# Substitutions at the interface of a nanobody with peptidase M6

## Sequences and site

Target, bacterial peptidase M6 (possibly a single domain): MNFSNKKVVRTYASPHSKNAWGYIETIGWRKLGQLSTDGVTNMFIMLNAAKGSGKTVSGTIDASNQITLLYF

Starting nanobody (VHH): QVQLQESGGGLVQAGGSLRLSCAASGTLSRVLAMGWYRQAPGKEREFVATIFDDGVTDYADSVKGRFTISRDNAKNTVYLQMNSLKPEDTAVYYCAVTDIDESEGDEPTEYWGQGTQVTVSS

Co-folded model of the target and the binder:
């Protein structure tokens, strides 16, 4: 499923590998997709950059409820 | 384990008000968010509102200006004040709590109540 122009309300991470999450406005908490560690890191950087600059994000959530595509 | 106790549902006439409450107890570590979802018959569960531990809120467009979410962090209790109720607000309302669950690898974990019925008659 796709989403467009949603605010990033909060982000969360722990020291565990690939454990990074974003709370997307009206959608809720979504874990970043688990294909690769650097893929998780890239998307997490984008979430925080959008949140810090006040910009919205767009992307795709897969059948496992994870974010698999992200842009802003 | 985490237990959620919901209250405040019922039957009300259109234009009326209800206040829902949900108290969370048990083995809670860091309650990041508390909120409400609803499900009308034959429909998917939909987001209503969430409030974070620092007071930031998020509302569905369909309830903005009519519903107000609040929380008492000392009691781990979330409230939903529902004003100007419409027949379209008729649903089972579910409390949801997001806690950091160390046994699940420090992930935000959602816990759900059993739901409380809200019925708005015309």
């Amino acid at each position: 499923m796709n989403f467009s122009n949603k605010k990033v309300v909060r982000t969360y991470a722990s020291p565990h590998s690939k454990n990074a999450w974003g709370y997307i406005e009206t959608i809720g908490w979504r874990k970043l997709g688990q294909l690769s560690t650097d893929g998780v890191t890239n998307m997490f950087i984008m979430l925080n950059a959008a949140k810090g600059s006040g910009k919205t994000v767009s992307g795709t959530i897969d059948a496992s409820n994870q974010i698999t595509l992200l842009y802003f | 384990q985490v237990q959620l106790q919901e209250s405040g549902g019922g039957l009300v006439q259109a234009g009326g008000s209800l206040r829902l409450s949900c108290a969370a107890s048990g083995t809670l570590s860091r309650v990041l968010a508390m909120g409400w979802y609803r499900q009308a018959p034959g429909k998917e569960r939909e987001f209503v509102a969430t409030i974070f531990d620092d007071g930031v809120t998020d509302y569905a467009d369909s309830v903005k200006g009519r519903f107000t979410i609040s929380r008492d962090n000392a009691k781990n209790t979330v409230y939903l004040q529902m004003n100007s109720l419409k027949p379209e607000d008729t649903a089972v309302y579910y409390c949801a709590v997001t806690d950091i669950d160390e046994s699940e690898g420090d992930e935000p974990t959602e816990y759900w109540g059993q739901g409380t019925q809200v019925t708005v008659s015309s």

The site comprised target strand residues Val9, Arg10, Tyr12, Trp21, Tyr23, Ile24, Ile27, Trp29 and Lys31, and loop residues Ser14, His16, Asn19, Glu25 and Thr26. Numbering is sequential along each chain and follows no antibody scheme.

All structures and binding effects described here were computed, not measured. Each variant carried one substitution in the nanobody and was compared with the working design, the best up to that point.

## CDR3 near the target's Tyr12

Changing proline 108 to tryptophan was predicted to impair binding. Pro108 had rested against the target's Tyr12, Trp21 and Trp29, whereas the variant could not be placed reliably on the target. The large indole may have found too little room among these rings.

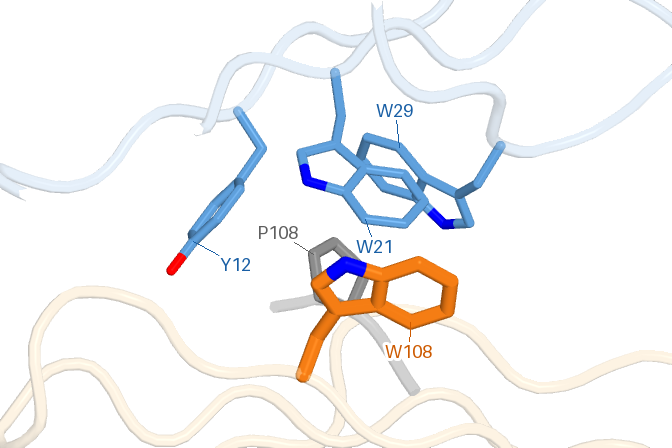
Proline 108 to tryptophan, superposed on the earlier pose beside Tyr12, Trp21 and Trp29, with the old side chain gray, the new one orange and target residues blue. In every panel, a dashed line is a polar contact in that particular model; the discussion ignores those that don't recur across predictions.

Substitution of aspartate 106 to tyrosine was predicted to be neutral. The backbone hydrogen bonds to the target's Tyr12 and Asn19 persisted, as did packing against His16, and the ring added contact with Ser14. Because the hydrogen bonds came from the main chain, the side chain probably mattered little. Asp106 was retained.

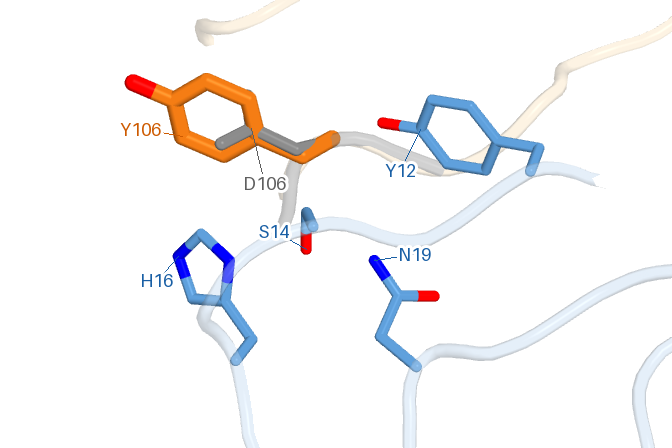
Aspartate 106 to tyrosine, with target Tyr12, Ser14, His16 and Asn19.

## CDR2 and the target's strands

Predicted affinity rose on changing phenylalanine 52 to leucine, and this variant became the working design. Phe52 had contacted the target's Val9, Arg10, Tyr23 and Trp29, while Leu52 reached only Val9 and Tyr23. The nanobody also lost the Thr50 hydrogen bond to Tyr23 and the packing of Pro108 on Trp29. These losses do not explain the gain, although a smaller hydrophobic side chain may have fitted more easily.

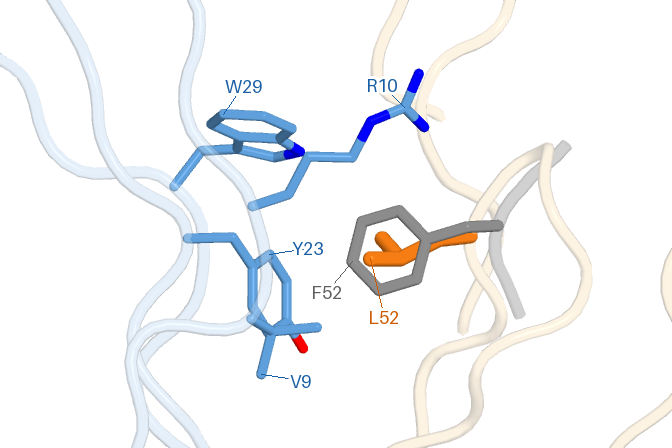
Phenylalanine 52 to leucine, with target Val9, Arg10, Tyr23 and Trp29.

Changing tyrosine 59 to histidine left predicted binding essentially unchanged, and Tyr59 stayed. Both rings merely grazed the target's Thr26, as would be expected of a peripheral position.

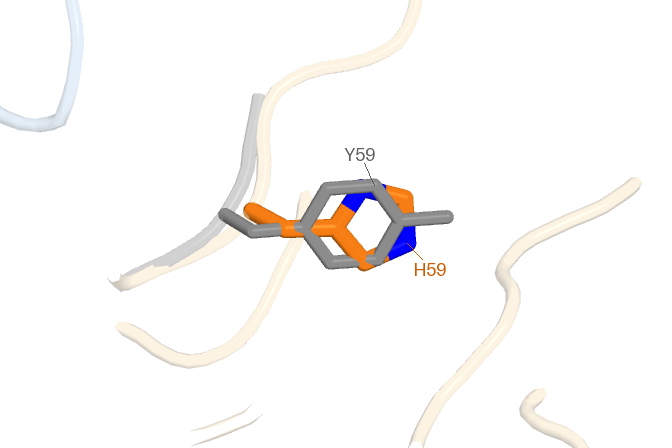
Tyrosine 59 to histidine, with no target residue near enough to be shown.

## CDR3 and CDR1 at the aromatic patch

The substitution of proline 108 to leucine was favored by the calculation and was carried forward alongside Leu52. In the working design, proline had reached the target's Tyr12 and Trp21. Leucine kept both and restored contact with Trp29, although the neighboring nanobody residue Glu107 stopped packing on Trp21. A longer aliphatic side chain apparently spanned this hydrophobic patch more fully.

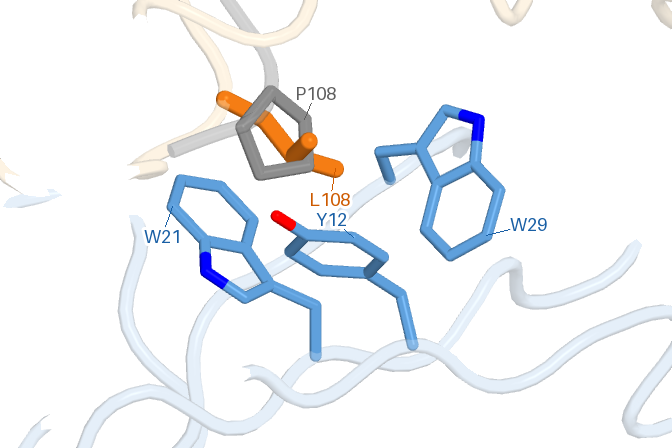
Proline 108 to leucine, with target Tyr12, Trp21 and Trp29.

Repeated in this background, aspartate 106 to tyrosine again had no appreciable effect on predicted affinity and was not adopted. Either residue packed on the target's His16 and made backbone hydrogen bonds to Tyr12 and Asn19, further suggesting that the main chain did the work here.

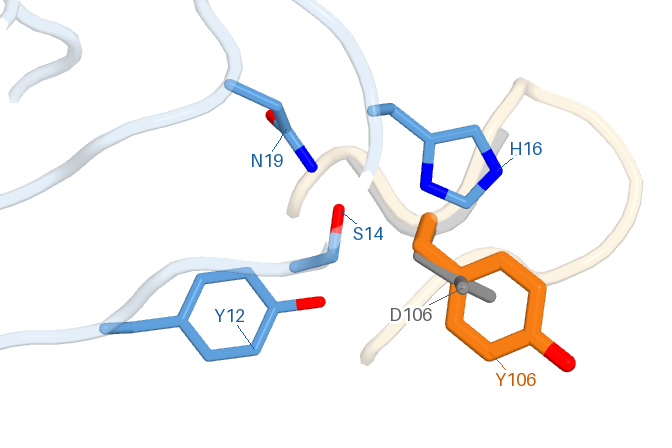
Aspartate 106 to tyrosine in the Leu108 background, with target Tyr12, Ser14, His16 and Asn19.

Predicted binding was much weaker after the change of leucine 108 to tyrosine. Leucine's packing on the target's Tyr12, Trp21 and Trp29 gave way to a complex with no dependable orientation. As with tryptophan, a broad, rigid ring seemed ill-suited to the available space.

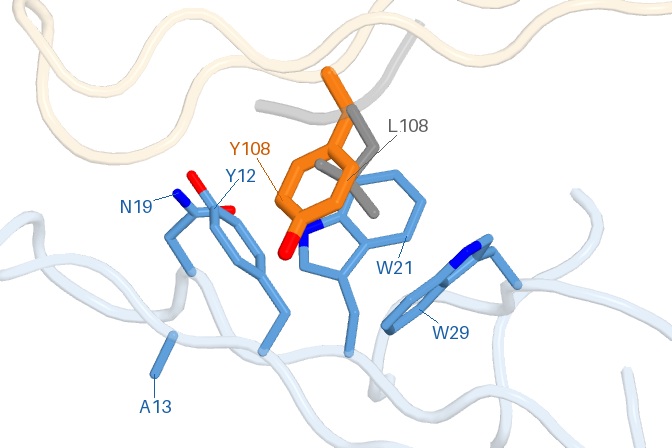
Leucine 108 to tyrosine, superposed on the earlier pose, with target Tyr12, Ala13, Asn19, Trp21 and Trp29.

In CDR1, leucine 32 to isoleucine was predicted to be neutral, so Leu32 remained. Leucine had touched the target's Tyr12 and Trp29, and isoleucine touched only Trp29. The backbone hydrogen bond from nanobody Gly105 to target Asn19 also disappeared. Keeping a hydrophobic group against Trp29 may have been sufficient.

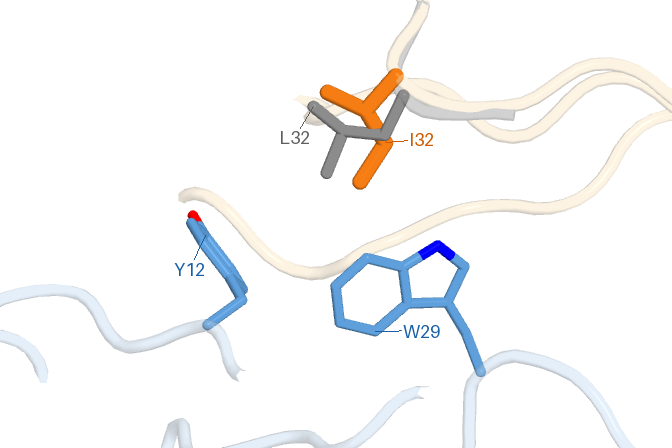
Leucine 32 to isoleucine, with target Tyr12 and Trp29.

Changing leucine 108 to glycine caused a large fall in predicted affinity. The side chain that had joined the target's Tyr12, Trp21 and Trp29 was gone, and no well-defined binding mode emerged. Glycine presumably left the patch uncovered and may also have loosened the loop.

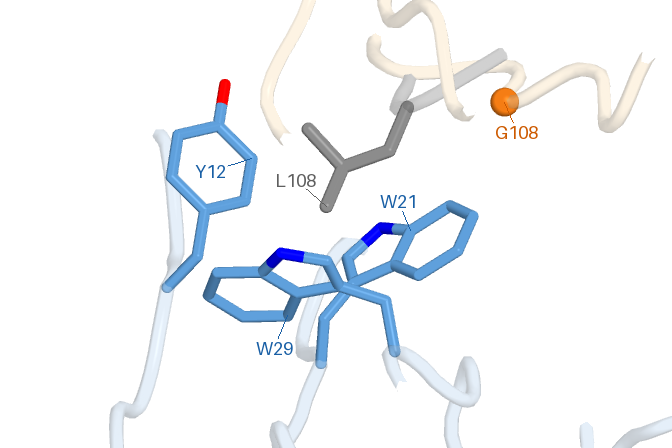
Leucine 108 to glycine, with target Tyr12, Trp21 and Trp29.

The calculation disfavored isoleucine 100 to tyrosine. Both CDR3 side chains packed on the target's Tyr12, but with tyrosine the nanobody lost the contact of Leu32 with Trp29 and the Gly105 backbone hydrogen bond to Asn19. The larger ring may have displaced its neighbors without adding anything useful.

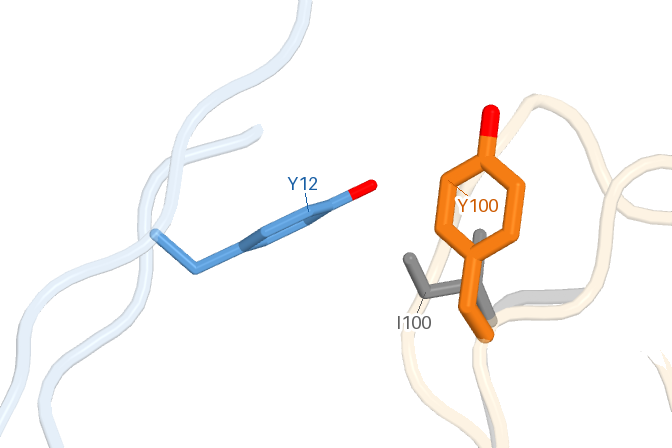
Isoleucine 100 to tyrosine, with target Tyr12.

## CDR2 at the target's Tyr23, Glu25 and Thr26

The substitution of aspartate 58 to asparagine was predicted to be strongly deleterious. Asp58 had formed hydrogen bonds with the target's Tyr23 and the backbone of Thr26, and had packed against those residues and Glu25. Asparagine removed a negative charge close to Glu25, which might have been expected to relieve repulsion, yet the variant had no reliable placement. A carboxylate accepts hydrogen bonds at both oxygens, whereas an amide replaces one with a donor. That accepting capacity probably outweighed any repulsion.

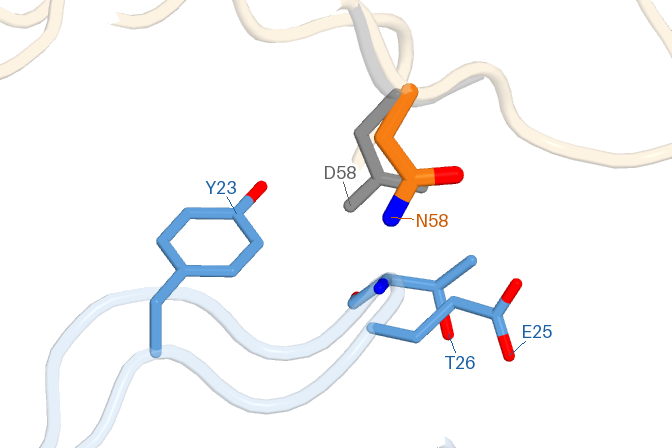
Aspartate 58 to asparagine, superposed on the earlier pose, with target Tyr23, Glu25 and Thr26.

## The surface around the target's Trp29 and Tyr12

Predicted affinity fell with leucine 108 to isoleucine. The isomers contacted the same target residues, Tyr12, Trp21 and Trp29, so contacts alone do not account for the difference. Isoleucine branches nearer the backbone, which may have compromised its fit or the loop's conformation.

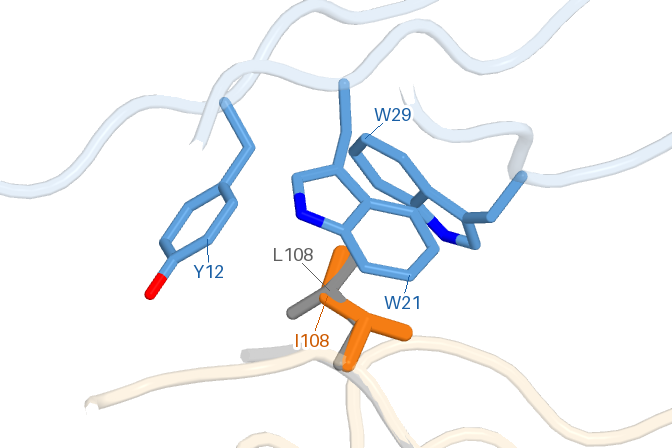
Leucine 108 to isoleucine, with target Tyr12, Trp21 and Trp29.

Changing leucine 108 to methionine gave comparable predicted binding, and leucine was kept. Methionine preserved the packing on the target's Tyr12, Trp21 and Trp29. Like leucine, it is nonpolar, moderate in size and unbranched at the β-carbon, properties that appeared to suit the patch.

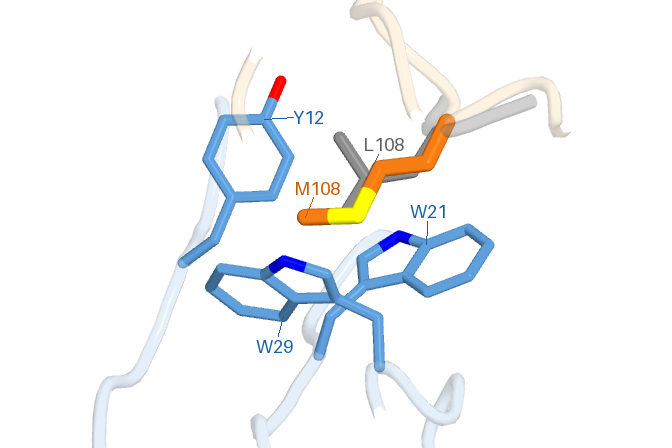
Leucine 108 to methionine, with target Tyr12, Trp21 and Trp29.

In CDR1, alanine 33 to serine was predicted to improve binding and joined Leu52 and Leu108 in the working design. Alanine had scarcely reached the target's Trp29, whereas serine formed a hydrogen bond with it. The small hydroxyl plausibly supplied a partner for the indole NH without crowding the ring, a benefit that seemed to outweigh the loss of packing between nanobody Leu52 and target Tyr23.

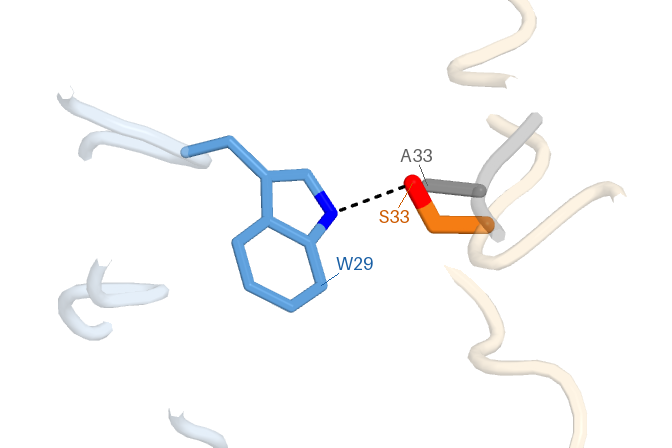
Alanine 33 to serine, with target Trp29.

Predicted binding was weaker for isoleucine 100 to phenylalanine. The ring still packed on the target's Tyr12, but nanobody Leu32 no longer did. Elsewhere in CDR3, Asp106 gained packing on the target's Ser14 and a hydrogen bond to His16, and Glu107 regained Trp21, evidently without compensating. Both aromatic replacements thus cost Leu32 a contact, pointing to ring bulk as the likely problem, since phenylalanine lacks tyrosine's hydroxyl.

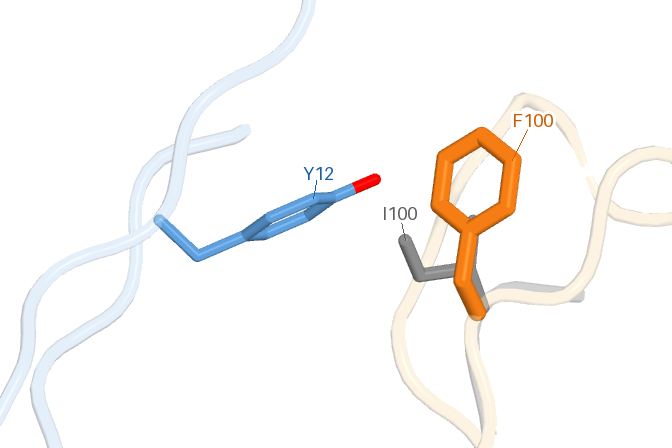
Isoleucine 100 to phenylalanine, with target Tyr12.

The reversion of leucine 108 to proline was disfavored by the calculation. Proline kept the target's Tyr12 and Trp21 but fell short of Trp29, while the nanobody recovered the packing of Leu52 on Tyr23 and of Glu107 on Trp21. Leucine's advantage therefore held with Ser33 present, consistent with a benefit from covering the whole patch.

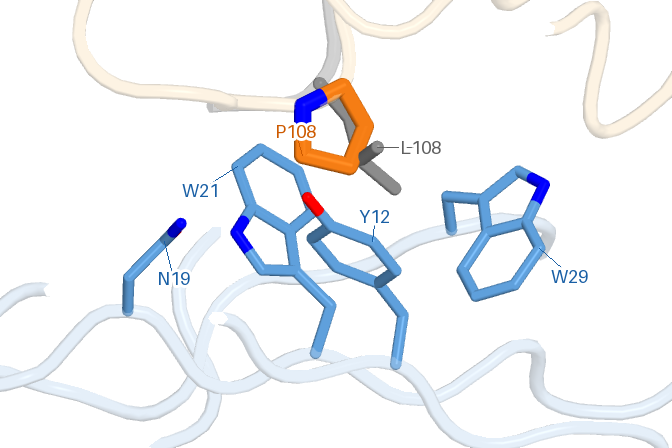
Leucine 108 to proline, with target Tyr12, Asn19, Trp21 and Trp29.

Changing leucine 108 to arginine was predicted to impair binding severely. Unlike leucine among the aromatic rings, arginine made no persistent target contact. The backbone hydrogen bonds from nanobody Gly105 to His16, and from Asp106 to Tyr12 and Asn19, were lost too. Renewed Leu52 packing on Tyr23 and a salt bridge from nanobody Asp54 to target Arg10 did not offset this. The long, charged side chain probably could not be buried and unsettled the adjoining loop.

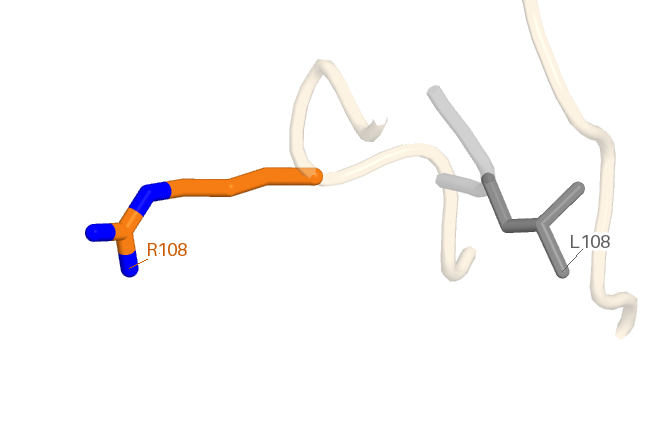
Leucine 108 to arginine, with the previous binder superposed on the new pose and no target residue near enough to be shown.

## The complete interface

The best design overall combined phenylalanine 52 to leucine, proline 108 to leucine and alanine 33 to serine. Its predicted binding was much stronger than that of the starting nanobody, and its interface was modelled with confidence.

Final nanobody: QVQLQESGGGLVQAGGSLRLSCAASGTLSRVLSMGWYRQAPGKEREFVATILDDGVTDYADSVKGRFTISRDNAKNTVYLQMNSLKPEDTAVYYCAVTDIDESEGDELTEYWGQGTQVTVSS

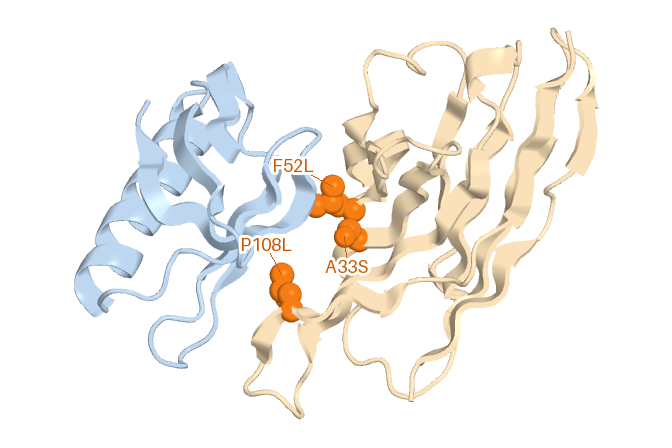
The final complex, with the target pale blue, the nanobody pale orange and the side chains of Ser33, Leu52 and Leu108 as orange spheres.

The predictions favored close-fitting aliphatic side chains against this target's aromatic surface. Nanobody position 108 did best with leucine or methionine spanning Tyr12, Trp21 and Trp29. Position 100 preferred isoleucine against Tyr12, position 32 accepted leucine or isoleucine against Trp29, and position 52 preferred leucine to phenylalanine beside Val9 and Arg10.

Among polar contacts, the calculation favored Ser33 bonded to the target's Trp29 and Asp58 bonded to Tyr23 and the Thr26 backbone. The nanobody's main chain at 105 and 106 engaged His16, Tyr12 and Asn19, and side-chain changes at 106 and 59 made little difference. The final model also paired nanobody Asp53 with Arg10, Glu107 with Lys31, Thr50 with Tyr23, Phe47 with Thr26 and Thr98 with Trp29, though these positions were never varied.

The predictions argued against aromatic side chains at 52, 100 and 108, against glycine, arginine, proline or isoleucine at 108, and against exchanging the carboxylate at 58 for an amide, even with the target's Glu25 nearby.